# A nanobody against a bacterial 3-beta hydroxysteroid dehydrogenase

The target is a bacterial 3-beta hydroxysteroid dehydrogenase, or possibly one domain of it.

Target sequence: MAAGRESVETDPADTGSLAHFRIPGERACLSFAEHGVRASVVRLAPTVHGPGDIGFVPMMVQAARTAGFSGYVGDGVNRWPAVHRADAAVLFRLALEHAPTGSALHGVAENLTLKSIAEKIAEKLALPVRSLGPEEAVAHFGSPFFATAYATDAPASGRLTRDLLDWSPRHPTLLQDLDEGDYFDAPTGATADRWA

The site includes a strand running from A39 to L44, a neighboring helix carrying F92, A95 and L96, and the stretch from R22 to F32. The binder is a nanobody that lays its CDR3 along the strand, making backbone hydrogen bonds to the target's R38, S40 and V42, while its framework meets the end of the helix.

Starting binder: QVQLVQSGGGLVQAGGSLRLSCAASVRVDSFNTTGWYRQAPGKQRELVADISRGGRLNYADSGKGRFTISRDNAKNTVYLQMNRLKPEDTAVYYCHAIIFLVDWVIAWGQGTQVTVSS

A model of the two together, with the target as the first chain:
């Protein structure tokens, strides 16, 4: 399946690839006024990873444990942006120190295919990998919303942000975090307590 | 819209005190982070103090022990109490807030001049 282009910082916020991950009920204020407001926006990757992550990747890990296989949707070539949370924290500091008012910034260090993420999870759990159809994805990921999210090709570039702020992500990649981080330390009880 | 309106500031002699205020157009308890930066002429903007949603306080070394940040949720206002002011504290002070709406937004106040005479 041919992938779309990476969204860039100059793309409209409501049409960029990162918009696909907004949770229902959070779509208010998509057009908060830039007029008369001294503001900048930071669009973070849907995958902000690192110690204590409770987002989309831990959910893939849990789905894999429950099902006995690590799933991805279709051919799995759909891409997800990722950024380490410590690199994201540096980005916010640099934005506070240096970003011009009105800037749109992308907190994105890399893009990965969902298949590569699912394969790493399978390796770490000693489980097989499986391609899922749309109905299987709803069952596997627990809802149509998450099935759609995990099927979405949403590549995004952080290059303009890196150039503007001299921001240089230097913390582990997502796959390194899956190899070396705490993603597989927590039993199901810890998942129940993962919200902040 | 997230708007931050500052008040306070002005001219004060060394050793004096000032309280800066930053009134928000949205609930201040919804901010992930809010606080102050300052910028002296010819220098980069630098952190003074901030406060997290959970109430954790962070102070830059330059004002630690002299400055106190607080927020009043009922008044939707964040305060910076500055005591024992020094000429080196002379700067334009900017309040800021970081809030998640649809995306992360960094918003700034208009700036307030603080001048400390020797």

Numbering is sequential along each chain and follows no antibody scheme. All structures and binding effects here are computer predictions, not laboratory measurements. Each mutant makes one swap in the reference, the best design up to that point.

## CDR3 along the strand and beside R22

The binder's V105, in CDR3, rests against the target's F32. What is V105R likely to do to binding?

Result: Likely diminish it greatly. The mutant cannot be placed on the target with confidence. A long, charged side chain probably suits this largely nonpolar patch poorly.

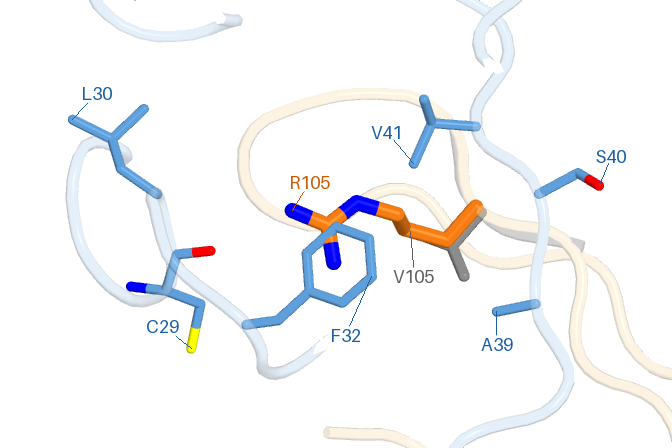
V105R overlaid on the reference pose near the target's L30, F32 and V41, with the old side chain gray, the new one orange and target residues blue. Here and below, any dashes link polar atoms that lie close in one sampled model; the text follows the consensus of the predictions, so the two can differ.

The binder's V102 touches the target's R22, E26 and C29. Would V102I likely compromise the binder's hold?

Result: Unlikely; the hold probably stays the same, and valine remains. Isoleucine keeps R22 and trades the other two for L30. Elsewhere, the binder's Y37 gains contact with the target's E97, while its G109 loses a hydrogen bond to R38. The changes may simply balance.

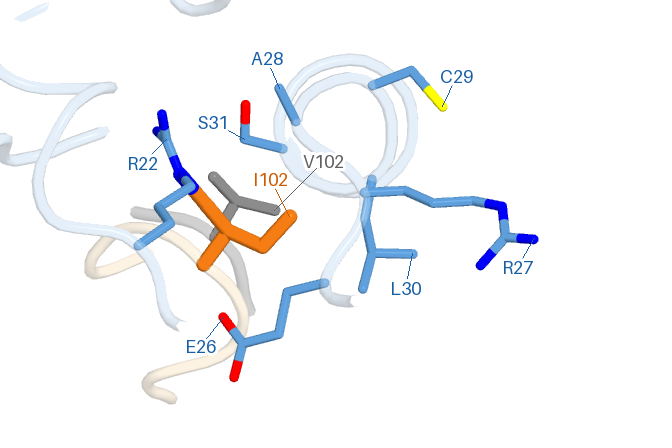
V102I beside the target's R22, E26, C29 and L30.

The binder's D103 forms a salt bridge with the target's R22 and touches R43. Is D103K predicted to impair binding?

Result: Yes, severely. No reliable complex emerges. Lysine would bring a positive charge near two target arginines, so repulsion is the likely cause.

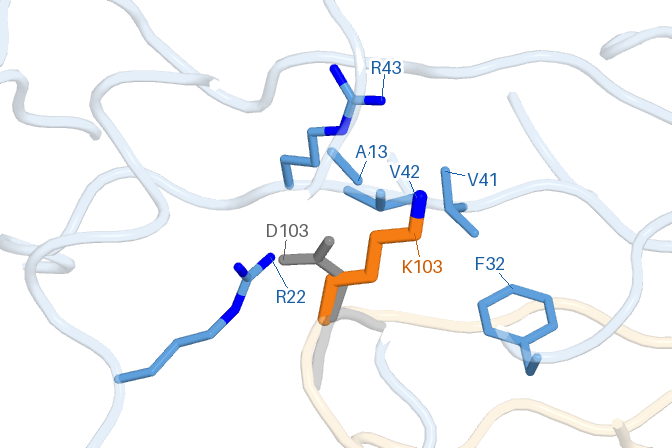
D103K overlaid on the reference pose near the target's R22 and R43.

## CDR3 between helix and strand

The binder's H96, at the base of CDR3, leans on the target's L96. What is the expected outcome of H96Y relative to the reference?

Result: Likely improved, so this mutant becomes the reference. Tyrosine touches the same leucine, and the binder's V105 moves from the target's F32 to H35. The contacts reveal little, though the larger ring may cover the leucine better.

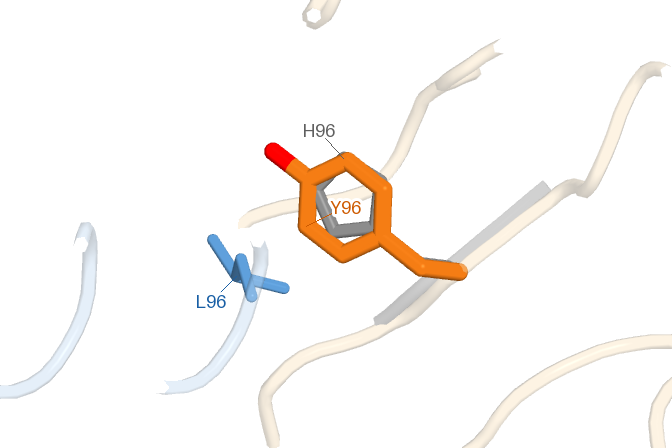
H96Y against the target's L96.

With the binder's V105 now touching the target's H35, would V105W leave it binding any differently?

Result: Yes, more strongly in the prediction, and the swap joins H96Y in the reference. Tryptophan spreads over the target's A33, A39, S40 and V41, and the binder's V102 picks up contact with E26. A broad ring probably buries surface that valine cannot reach.

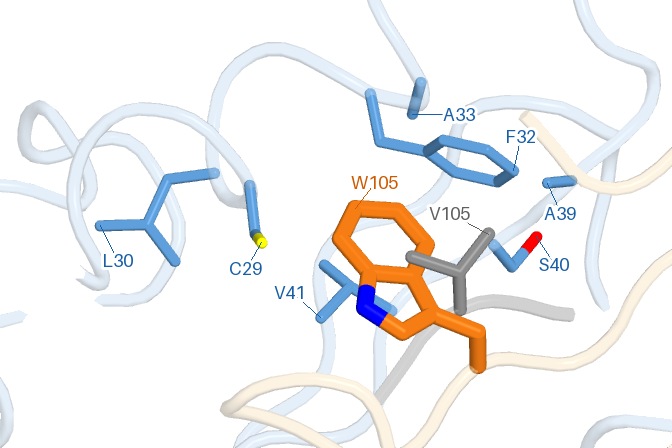
W105 from the V105W swap, among the target's A33, A39, S40 and V41.

The binder's I106 makes a backbone hydrogen bond with the target's S40 and nestles against F92, A95 and L96. Would I106M help or hurt the interaction?

Result: It is predicted to hurt badly, leaving no trustworthy binding arrangement. Methionine is also hydrophobic, but it is flexible and unbranched. Isoleucine's shape and preference for strands may both matter here.

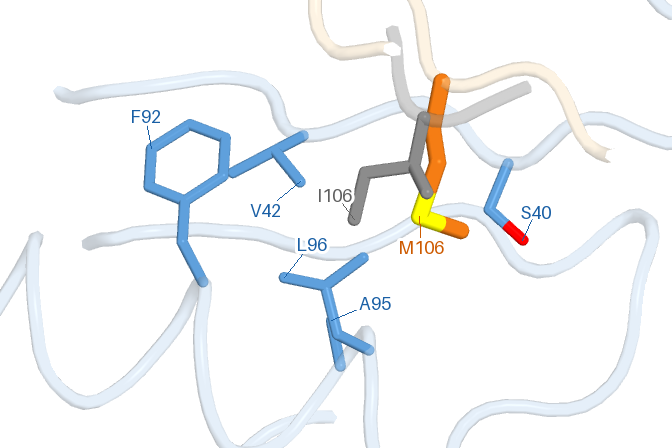
I106M overlaid on the reference pose near the target's S40, F92, A95 and L96.

The binder's W104 pairs its backbone with the target's V42 and lies against V42, L44 and F92. What is W104Y likely to do to binding?

Result: Likely nothing, so tryptophan stays. Tyrosine loses the packing against V42 but keeps the hydrogen bond, L44 and F92. The binder's V102 adds a backbone hydrogen bond to the target's R22. A single aromatic ring appears sufficient.

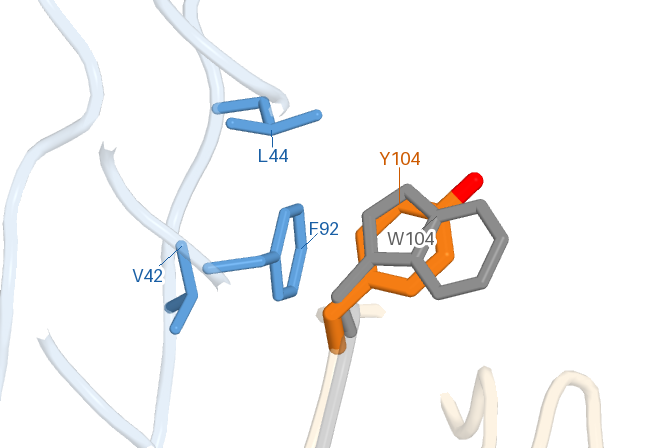
W104Y beside the target's V42, L44 and F92.

The binder's W105 covers the target's A33, A39, S40 and V41. Would W105D likely compromise the hold?

Result: Yes, likely by a wide margin, and the mutant's position becomes uncertain. Aspartate removes the ring and puts a charge on a mostly nonpolar surface. Together with V105R, this suggests that neither charge suits the position.

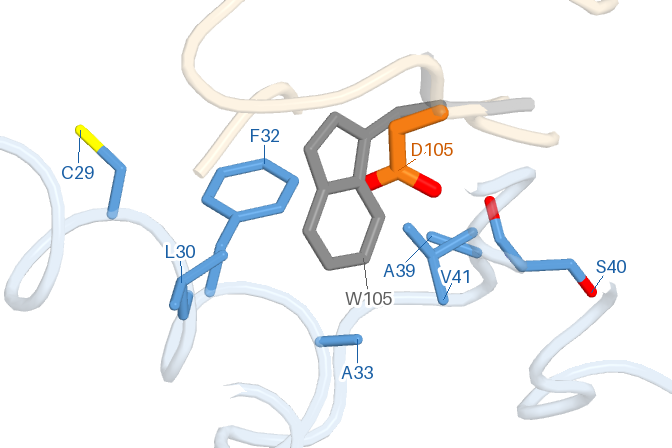
W105D overlaid on the reference pose near the target's A33, A39, S40 and V41.

## The backbone pairing and the F92 patch

The binder's A107 only grazes the target's R38 and A39. Is A107V predicted to impair binding?

Result: No, predicted binding improves, and the reference now carries H96Y/V105W/A107V. Valine also just brushes those residues, and the binder's W105 loses the target's A33, so contacts do not explain the gain. Valine favors extended backbones and may steady the pairing on either side.

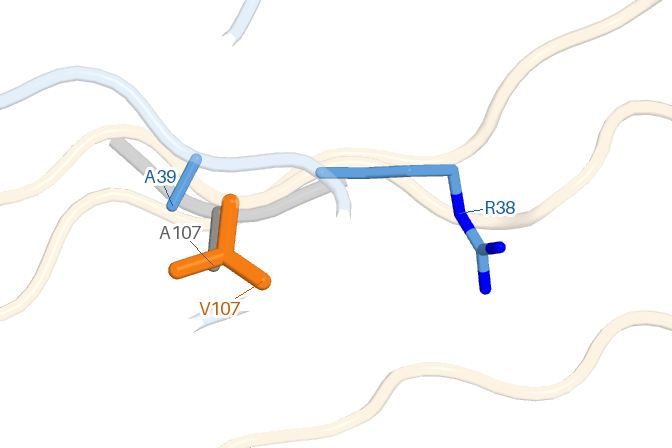
A107V next to the target's R38 and A39.

The binder's W104 still sits against the target's V42, L44 and F92. What outcome is expected for W104V?

Result: Likely much impaired relative to the reference. Valine keeps the backbone bond but packs only against F92. The binder's V2 and I99 gain the target's F32, but I98 loses F92, V102 loses L30 and W108 loses a hydrogen bond to R38. Valine is probably too small to fill the space.

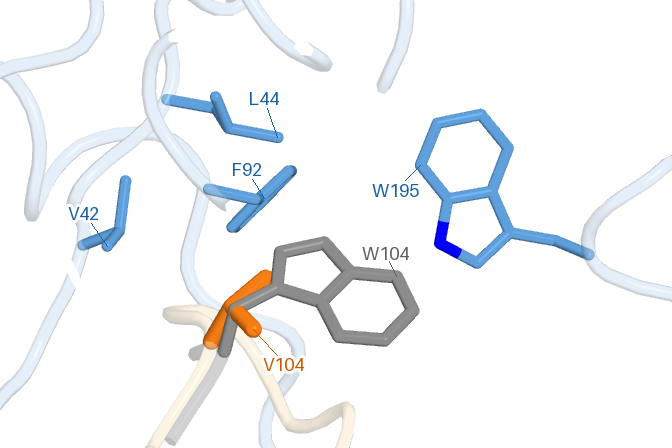
W104V near the target's V42, L44 and F92.

Would W104Q, replacing that same ring against the target's V42, L44 and F92, leave the nanobody binding any differently?

Result: Yes, far more weakly in the prediction, with no dependable placement. Glutamine is longer than valine, but its polar amide is probably a poor substitute for an aromatic face among these hydrophobic residues.

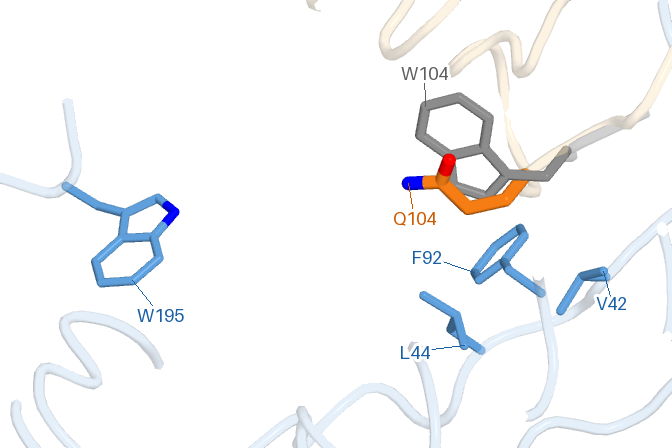
W104Q near the target's V42, L44 and F92.

The binder's V107 has only slight contact with the target's R38 and A39. Would V107P help or hurt?

Result: It is expected to hurt greatly, and the modelled complex is unconvincing. Proline restricts the backbone, probably distorting it between the binder's I106 and W108, which both hydrogen bond to the target.

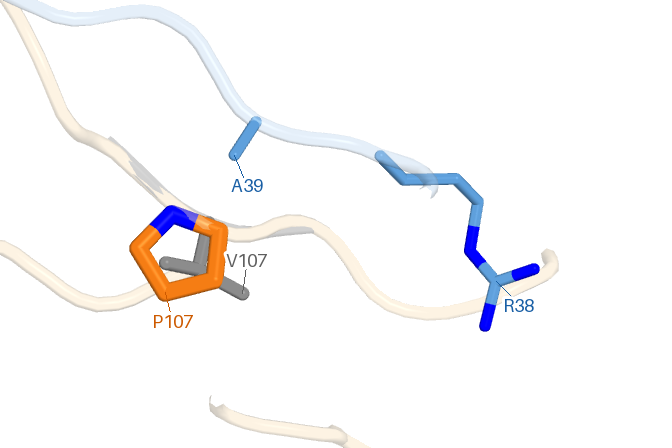
V107P overlaid on the reference pose beside the target's R38 and A39.

The binder's I106 now packs against the target's A95 and L96, its backbone still bonded to S40. What is I106P likely to do to binding?

Result: Likely diminish it sharply; the mutant finds no clear seat on the target. Proline has no backbone NH to donate, so it probably disrupts the strand pairing as well as the packing.

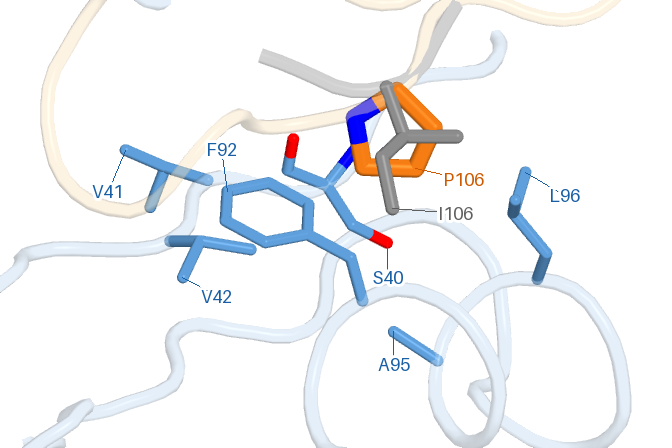
I106P overlaid on the reference pose near the target's S40, A95 and L96.

## The arginine pair and the helix face

The binder's D103 bridges to the target's R22 and touches V41 and R43. Would D103Y likely compromise the hold?

Result: Unlikely; the hold probably stays the same, and aspartate is retained. Tyrosine hydrogen bonds to the backbone of the target's A13 and A19 and touches A13, L18, R22, L30, V41 and R43. These contacts may offset losing the salt bridge and the packing of the binder's W104 on V42.

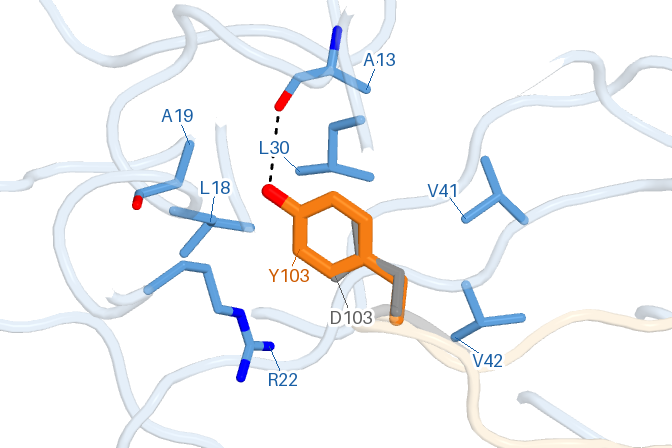
D103Y among the target's A13, L18, A19, R22, L30 and V41.

The binder's Y96 rests on the target's L96. Is Y96L predicted to impair binding?

Result: Yes, heavily. The new leucine hardly reaches the target's, and the binder shifts: W104 loses packing on the target's V42, W105 on S40 and I106 on A95. A ring here may prop up the whole CDR3 arrangement.

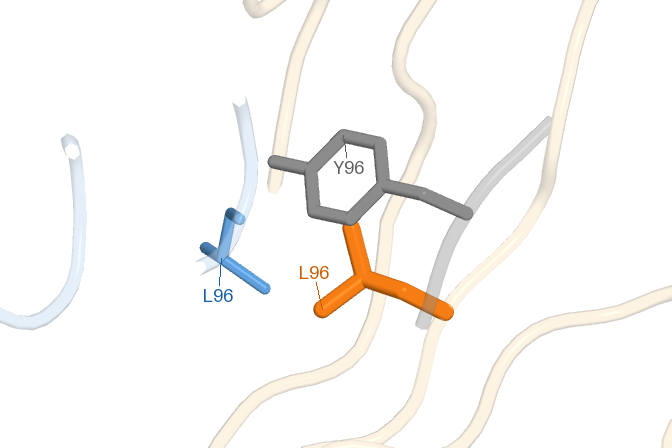
Y96L facing the target's L96.

The binder's D103 still pairs with the target's R22, beside V41 and R43. How is D103E expected to compare with the reference?

Result: Likely comparable, so the reference is unchanged. Glutamate preserves the salt bridge and both other contacts, while the binder's V2 gains the target's F32 and I106 regains F92. The site apparently accommodates either acid's length.

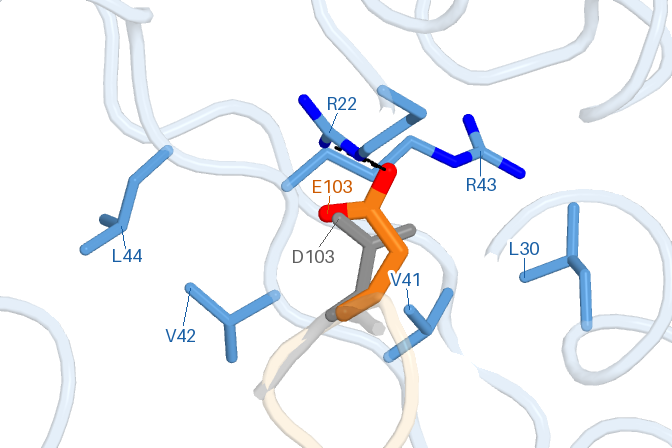
D103E beside the target's R22, V41 and R43.

The binder's I98, in CDR3, sits against the target's F92. Would I98Y leave it binding any differently?

Result: Yes, predicted binding is far weaker, and no well-defined complex forms in the model. Tyrosine may be too bulky beside the helix, though there are no reliable contacts to confirm a clash.

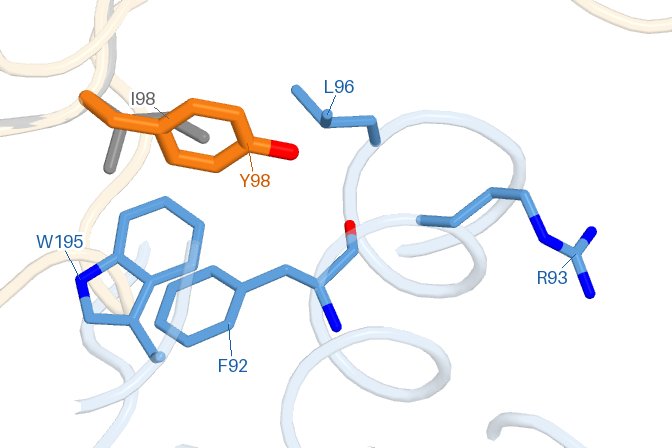
I98Y overlaid on the reference pose near the target's F92, R93 and L96.

## What this target wants

The best design carries H96Y/V105W/A107V. It is predicted to bind far better than the start, with a confidently modelled interface.

Final binder: QVQLVQSGGGLVQAGGSLRLSCAASVRVDSFNTTGWYRQAPGKQRELVADISRGGRLNYADSGKGRFTISRDNAKNTVYLQMNRLKPEDTAVYYCYAIIFLVDWWIVWGQGTQVTVSS

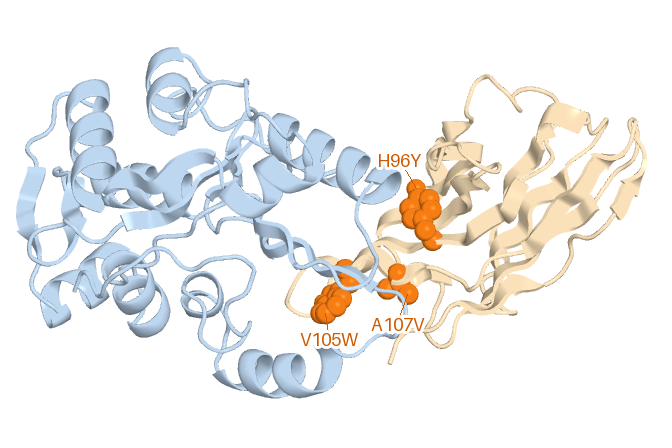
The final complex, with the target pale blue, the binder pale orange and the H96Y/V105W/A107V side chains as orange spheres.

The predictions favor an extended CDR3 whose residues 104, 106 and 108 pair their backbones with the target's V42, S40 and R38. The binder's framework residues Y37, Q44 and R45, none of them varied, meet the target from L96 to A99.

They favor aromatic rings at three binder positions: tyrosine at 96 against the target's L96, tryptophan or tyrosine at 104 against L44 and F92, and tryptophan at 105 over L30 and A39 to V41. Branched hydrophobic side chains suit the positions around them: isoleucine at 98 and 106, valine or isoleucine at 102, and valine at 107. Binder position 103, near the target's R22 and R43, accepts either acid or a tyrosine.

The swaps they disfavor in the binder are lysine at 103, either charge at 105, valine or glutamine at 104, leucine at 96, tyrosine at 98, methionine at 106, and proline at 106 or 107.